Client: What chemical problem does this site pose? The target is General transcription and DNA repair factor IIH subunit TFB5, from Dothideomycetidae, and the binder is a nanobody.

Target: MPRAVAGVLVECDPSIKAILIKIDTEHNHDFIVEDIDDEHVLVKNMKQDELKRLLKEALKDTVKEPEEGSESD

Starting nanobody: EVQLVESGGGVVQPGGSLRLSCAASGFTFSDHPMYWYRQAAGIERELIAAITKRGSTYYVDSVKGRFTISRDNSENTMYLQMNSLRAEDTGLYYCATTFGKWPYPPIYYWGQGTLVTVSS

Modelled complex:
Amino acid sequence: MPRAVAGVLVECDPSIKAILIKIDTEHNHDFIVEDIDDEHVLVKNMKQDELKRLLKEALKDTVKEPEEGSESD
Amino acid sequence: EVQLVESGGGVVQPGGSLRLSCAASGFTFSDHPMYWYRQAAGIERELIAAITKRGSTYYVDSVKGRFTISRDNSENTMYLQMNSLRAEDTGLYYCATTFGKWPYPPIYYWGQGTLVTVSS
């Protein structure tokens, strides 16, 4: 019996969801099965780990180091 | 303690209907998404329907138009109305919920399952 494609419901703040949609668009829509509502998307279960990794990298670029000499956040 | 208790499973003939219930306790039910998963013999547990805290729904293609997920936040209960049942719908049905939002890892909580057998 062939396995059905499993999904995982991802709950996230709208700002995180926007980043996930951007990543999905840049990757030929390979991650998101369905946009459910403002705080939820359905992601292919087999792809969730790769999507998490890409999100972590995107957030690394937007997070300022607390010990940087400037006082900007 | 988070607890999820399924009920409503049983034996039904093809074309029949069943309504599953999932009674939730130990958390603020209205703040969490709820899920139905199905596990047939010899295969992995699969998501078949989901309902968000806002009431938006998702169904896998194999159940669309036949199954309806719903929630009653005043009763802390989720339901799955199953119509036009087929032999392939036979399996153990689990309700589930998650705590946590991405980017933080969510934690899954599961019920014990209720058995649905579609057989003549």

Consultant: The site mixes acidic side chains with hydrophobic ones on its strands and helices. A binder has to cover the greasy surface without leaving charges stranded away from water. Every structure and binding effect here is a model's prediction, with no experiment behind it. Numbering runs sequentially along each chain and follows no antibody scheme.

Client: The starting nanobody is our running best. What does K53R do in CDR2, where Lys53 forms salt bridges with target Glu11 and Glu39?

Consultant: Predicted binding stays about level, so Lys53 remains. Arg53 pairs only with Glu39, which suggests that keeping the positive charge matters more than keeping both partners.

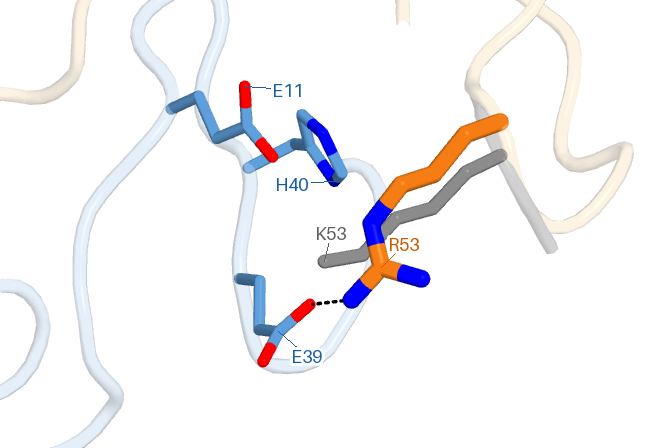
K53R beside target Glu11, Glu39 and His40, with the old side chain gray, the new one orange and target residues blue. These views use one predicted model apiece and draw its polar contacts as dashes; the description keeps to bonds found in a majority of the models.

Client: And A50D? The binder's Ala50 only grazes target Leu9.

Consultant: The modelled interaction gets weaker, and the edit is dropped. No reliable bound arrangement emerges, but a carboxylate beside leucine would probably lose water without gaining a partner.

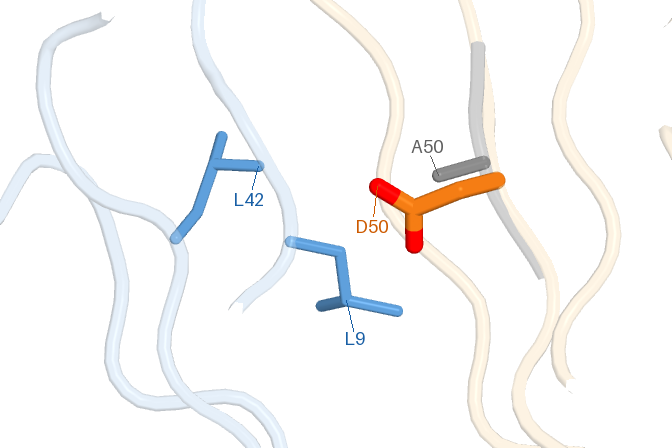
A50D with target Leu9 and Leu42.

Client: Binder Thr52 hydrogen-bonds to target Asp37 and rests against both it and His40. How does T52H fare?

Consultant: It is a far poorer predicted binder, so Thr52 stays. The variant cannot be placed with confidence; a histidine ring may be too large for the space threonine occupies.

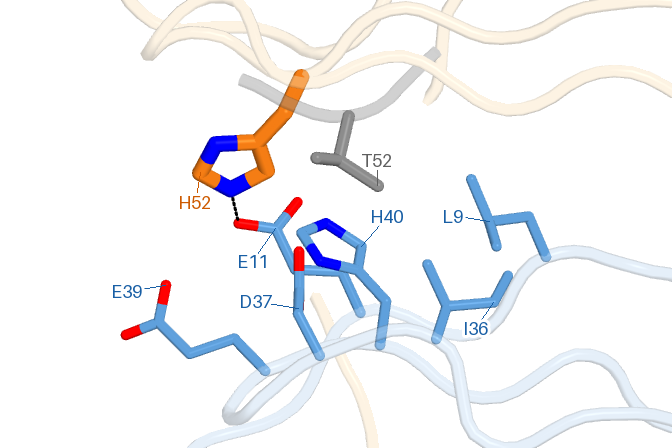
T52H among target Leu9, Glu11, Ile36, Asp37, Glu39 and His40.

Client: What about P33D in CDR1, where proline lies against target Leu9?

Consultant: The modelled interaction gets stronger, and this variant becomes the running best. Asp33 touches target His40 and hydrogen-bonds to it. That bond plausibly outweighs two apparent costs: Asp33 sits near the like charge of target Glu11, and binder Lys53 loses its bridge to Glu39.

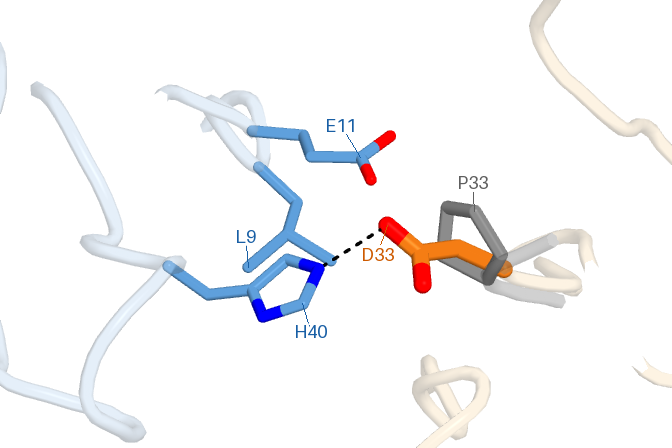
P33D with target Leu9, Glu11 and His40.

Client: Binder Ser56 leans on target Asp37 and hydrogen-bonds to it. What comes of S56N?

Consultant: There is little change in predicted binding, and Ser56 is kept. Asn56 also bonds to Asp37, which may be enough, even though binder Thr52 loses its own hydrogen bond to that residue.

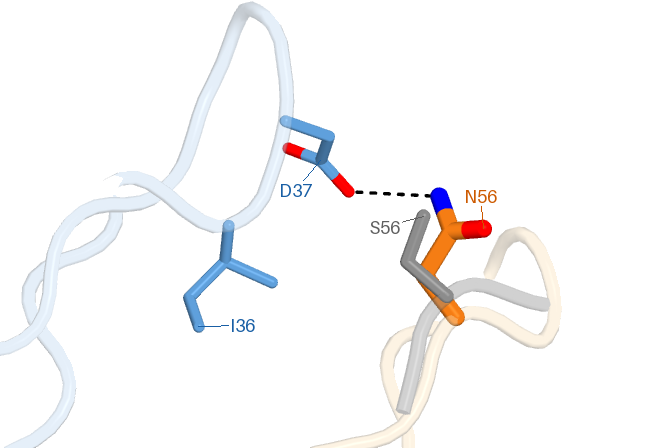
S56N near target Ile36 and Asp37.

Client: In CDR3, Lys101 lies along target Glu11 and Cys12 and forms a salt bridge with Asp13. What happens with K101Y?

Consultant: The variant is a poorer predicted binder and is set aside. Its placement is uncertain, but tyrosine cannot supply the positive charge that seems to suit this acidic patch.

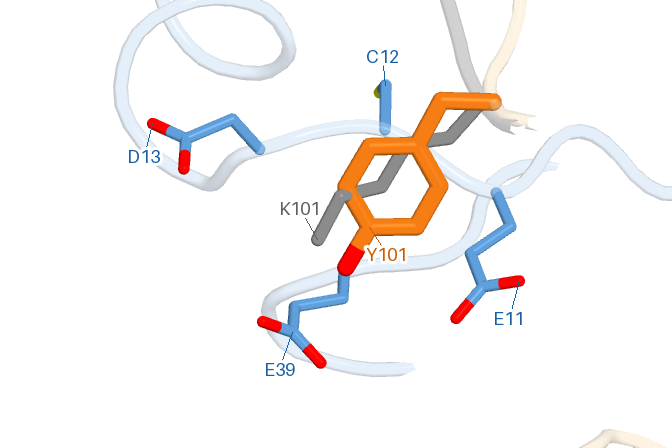
K101Y with target Glu11, Cys12, Asp13 and Glu39.

Client: How about T52P? In the running best, Thr52 bonds to target Asp37 and touches His40.

Consultant: This weakens the modelled interaction, so threonine remains. Pro52 contacts target Leu9 and His40 but makes no bond to Asp37, and binder Ser56 stops resting against that aspartate. Since S56N loses the same bond harmlessly, I suspect that shape or backbone restraint is the larger problem.

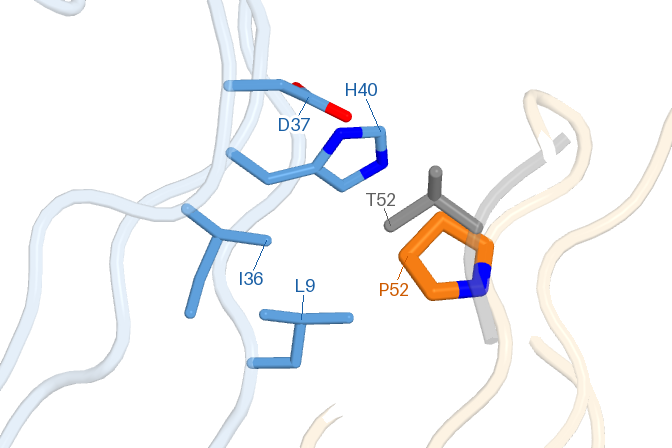
T52P amid target Leu9, Ile36, Asp37 and His40.

Client: Binder Trp102 nestles among target Val10, Leu20, Leu51, Lys52 and Leu55, and its backbone hydrogen-bonds to that of Glu11. What does W102D do?

Consultant: The modelled interaction gets much weaker, and Trp102 stays. There is no trustworthy pose to inspect. Putting a small charged group in place of a broad ring likely leaves this mostly hydrophobic pocket unfilled.

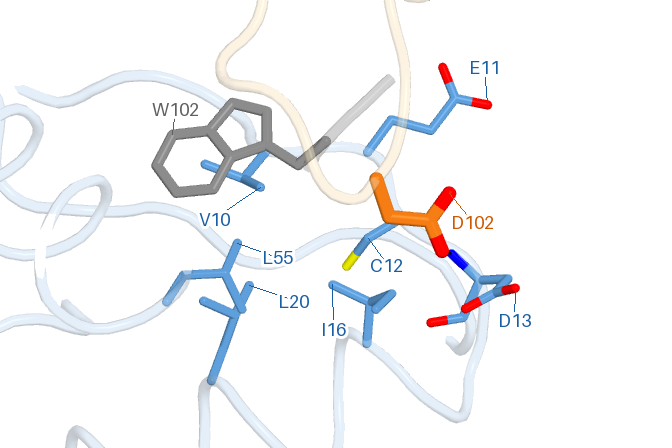
W102D with target residues including Val10, Glu11, Ile16, Leu20 and Leu55.

Client: Its neighbour Pro103 sits against target Ile16 and Leu59. What about P103N?

Consultant: That gives a poorer predicted binder, which is not carried forward. The nanobody shifts, and Asn103 makes a backbone hydrogen bond to target Gln48. Binder Tyr35 and Tyr37 bond to the target backbone at Leu9 and Gly7, while binder Asp33 trades its packing against His40 for Leu9. Binder Lys101 loses target Cys12 and Asp13. The new bonds apparently cannot repay the lost contacts.

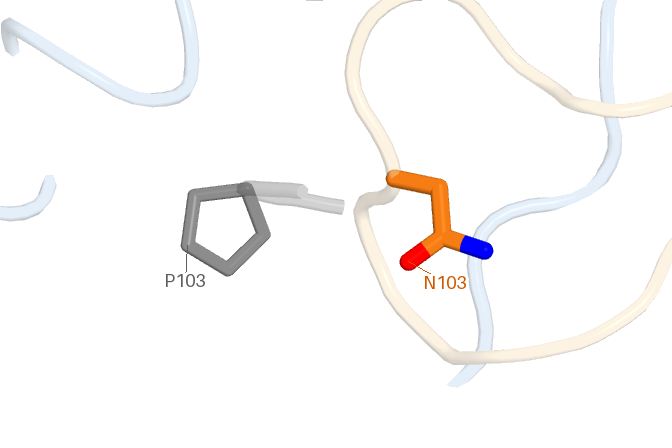
P103N, with the old binder laid onto the new pose and no target residue close enough to draw.

Client: Binder Asp33 touches and bonds to target His40, close to Glu11. How does D33T compare?

Consultant: The two are about equal as predicted binders, so Asp33 stays. Thr33 keeps the His40 bond, and binder Lys53 and Lys101 regain bridges to target Glu39. The advantage over proline therefore seems to come from hydrogen bonding, with no need for a negative charge.

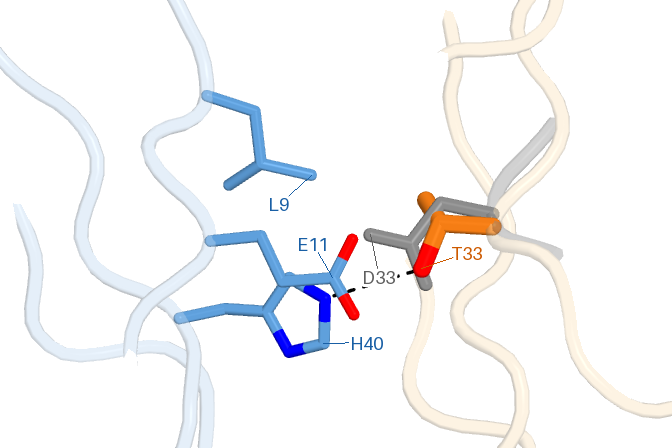
D33T beside target Leu9, Glu11 and His40.

Client: What of R54W? Binder Arg54 now rests on target Glu39 and forms a salt bridge with it.

Consultant: The modelled interaction holds roughly steady, and the running best is unchanged. Trp54 lies against target Asp37 instead. Either the salt bridge is worth little or the new contact offsets its loss.

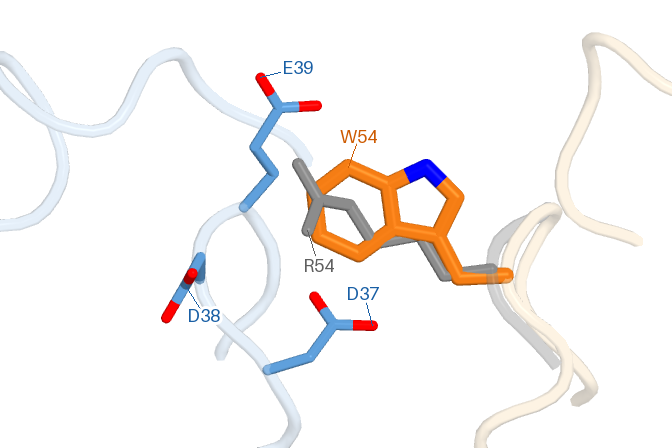
R54W near target Asp37, Asp38 and Glu39.

Client: And S56H, replacing the serine that touches and bonds to target Asp37?

Consultant: It makes no clear difference to predicted binding, and serine is retained. His56 preserves both contacts. The position appears to accept side chains of different sizes that can donate a hydrogen bond.

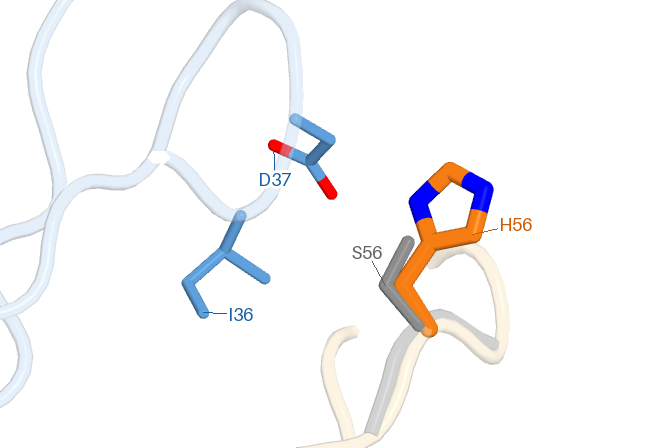
S56H with target Ile36 and Asp37.

Client: What does P103A do to the binder, given the proline's contacts with target Ile16 and Leu59?

Consultant: The modelled interaction gets weaker, leaving Pro103 in place. Ala103 makes a backbone bond to target Gln48, and the pose shifts with the same gains and losses as for P103N. Because a polar and a nonpolar replacement behave alike, proline's ring probably holds the loop in shape as well as filling space.

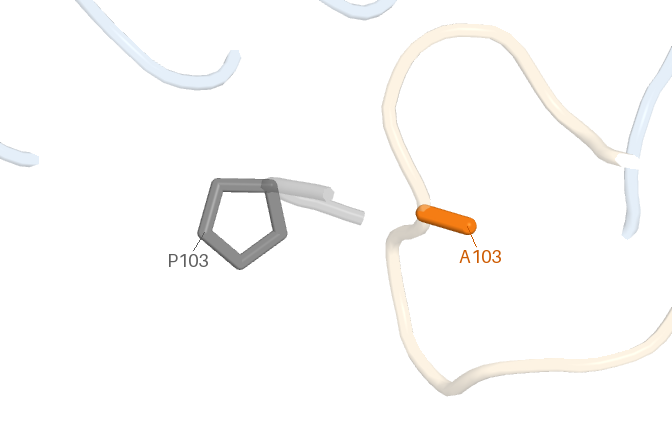
P103A, with the old binder overlaid on the new pose and no target residue near enough to show.

Client: Binder Lys53 currently pairs with target Glu11. What follows from K53D?

Consultant: The result is a poorer predicted binder, so lysine stays. Asp53 puts a negative charge near Glu11. Turning attraction into repulsion is the likely cause, despite a new contact between binder Pro103 and target Leu55.

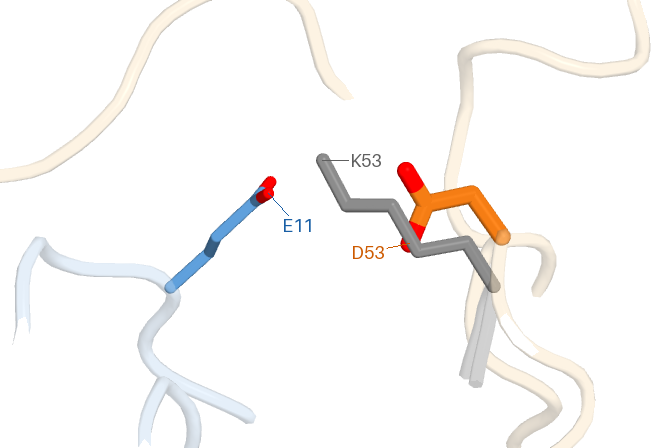
K53D beside target Glu11.

Client: How about W102V? Trp102 occupies the target pocket formed by Val10, Leu20, Leu51, Lys52 and Leu55.

Consultant: The modelled interaction weakens, and the edit is discarded. In a shifted pose, Val102 keeps the backbone bond to target Glu11 but lies against only Val10 and Cys12, while binder Pro103 leaves Ile16 and Leu59. Valine is hydrophobic, yet seemingly too short to reach the helical residues.

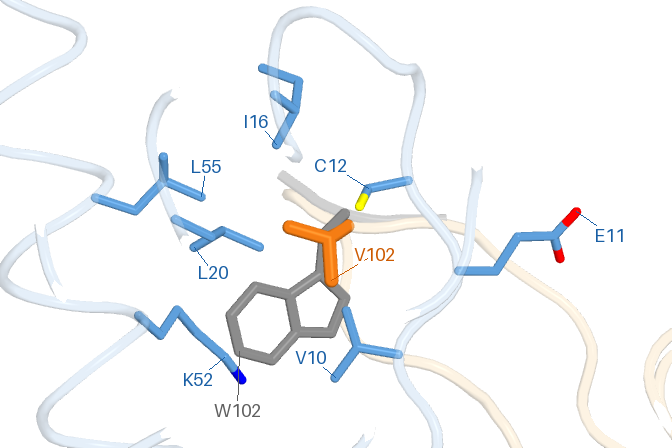
W102V among target Val10, Glu11, Cys12, Ile16, Leu20, Lys52 and Leu55.

Client: What happens with R54S, replacing the arginine that touches and pairs with target Glu39?

Consultant: This variant is a better predicted binder and takes over as the running best. Ser54 hydrogen-bonds to target Asp37, and binder Asp33 gains contact with Leu9. Tryptophan also removes the arginine but brings no gain, so the benefit probably comes from serine's small size and well-placed hydroxyl.

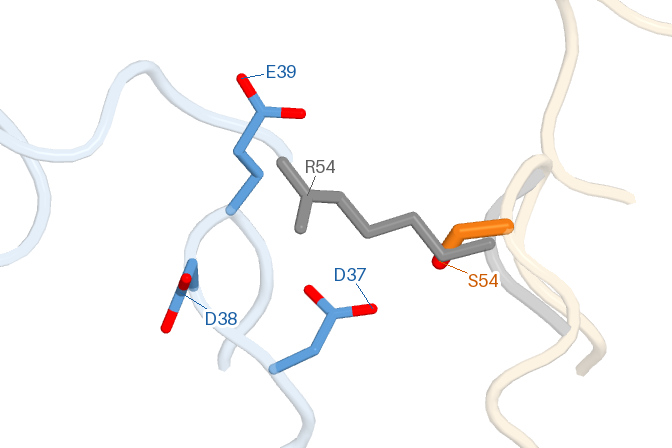
R54S with target Asp37, Asp38 and Glu39.

Client: On this background, binder Trp102 contacts target Val10, Leu20, Gln48, Leu51 and Lys52 and keeps its backbone bond to Glu11. How does W102D fare here?

Consultant: It is again a far poorer predicted binder, and tryptophan stays. No dependable pose emerges. The gain in CDR2 apparently cannot make up for losing the ring from the pocket.

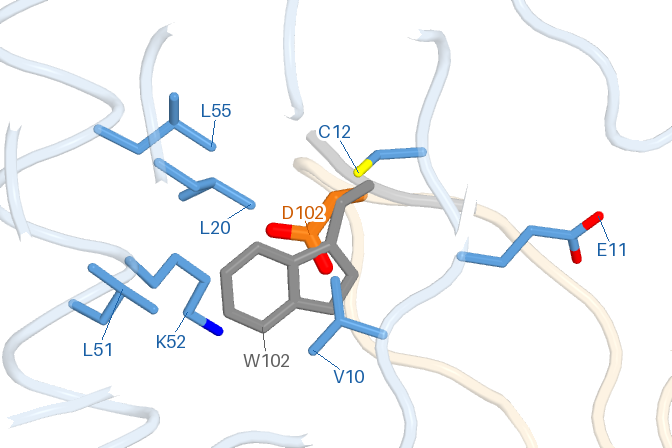
W102D with target Val10, Glu11, Cys12, Leu20, Leu51, Lys52 and Leu55.

Client: And K101P? Binder Lys101 still runs along target Glu11 and Cys12 and pairs with Asp13.

Consultant: The modelled interaction gets much weaker, so Lys101 is kept. The new contacts are too uncertain to describe. Proline removes the charge, as tyrosine does, and may also distort the backbone next to binder Trp102, which could explain the larger loss.

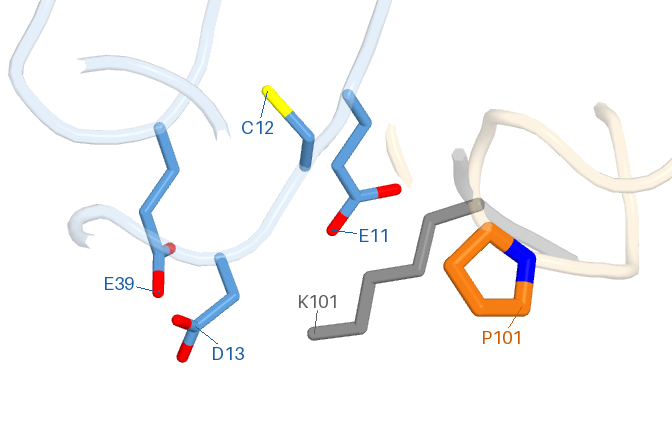
K101P near target Glu11, Cys12, Asp13 and Glu39.

Client: In CDR2, Thr57 just brushes target Ile36. What does T57I do?

Consultant: The modelled interaction gets stronger, making this the running best. Ile57 has no consistent contact with the target, so the contacts do not explain the gain.

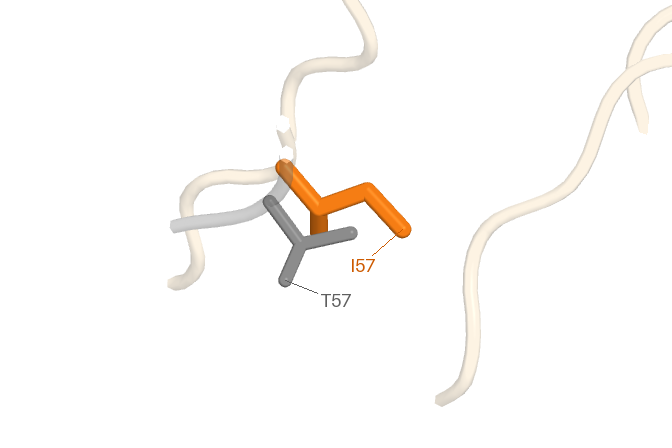
T57I, with no target residue close enough to draw.

Client: Which design is best overall?

Consultant: The one carrying P33D, R54S and T57I: EVQLVESGGGVVQPGGSLRLSCAASGFTFSDHDMYWYRQAAGIERELIAAITKSGSIYYVDSVKGRFTISRDNSENTMYLQMNSLRAEDTGLYYCATTFGKWPYPPIYYWGQGTLVTVSS

It is a far better predicted binder than the starting nanobody, although confidence in its modelled interface is only moderate.

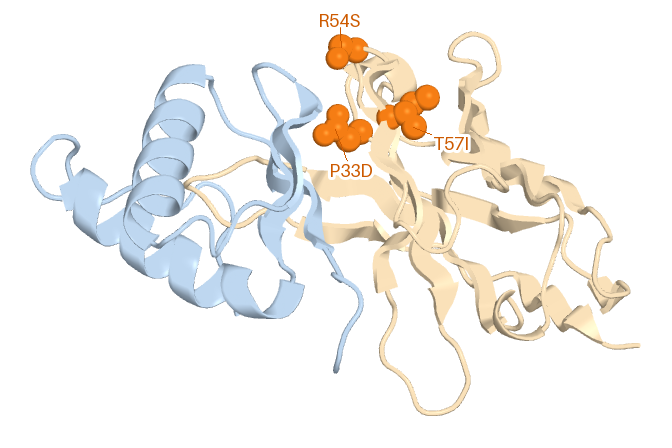
The whole final complex, with the target pale blue, the binder pale orange and the side chains changed by P33D, R54S and T57I as orange spheres.

Client: So what does this target want from a binder?

Consultant: In CDR3, the predictions favor a large aromatic residue, Trp102, in the target's hydrophobic pocket. On either side of it, positively charged Lys101 reaches target Asp13, and rigid Pro103 meets target Ile16 and Leu59. Binder Tyr35, Leu47 and Tyr58 cover more hydrophobic strand surface, though no variant tests them.

Around that core, they favor a hydrogen-bonding side chain, aspartate or threonine, at binder position 33 for target His40. In CDR2 they favor compact threonine at 52, a positive charge at 53, and donors for target Asp37: serine at 54, and serine, asparagine or histidine at 56. Isoleucine is preferred to threonine at 57, for reasons that remain unclear.

They disfavor aspartate at binder positions 50, 53 and 102, histidine or proline at 52, and edits that strip CDR3 of its charge at 101, its bulk at 102 or its proline at 103.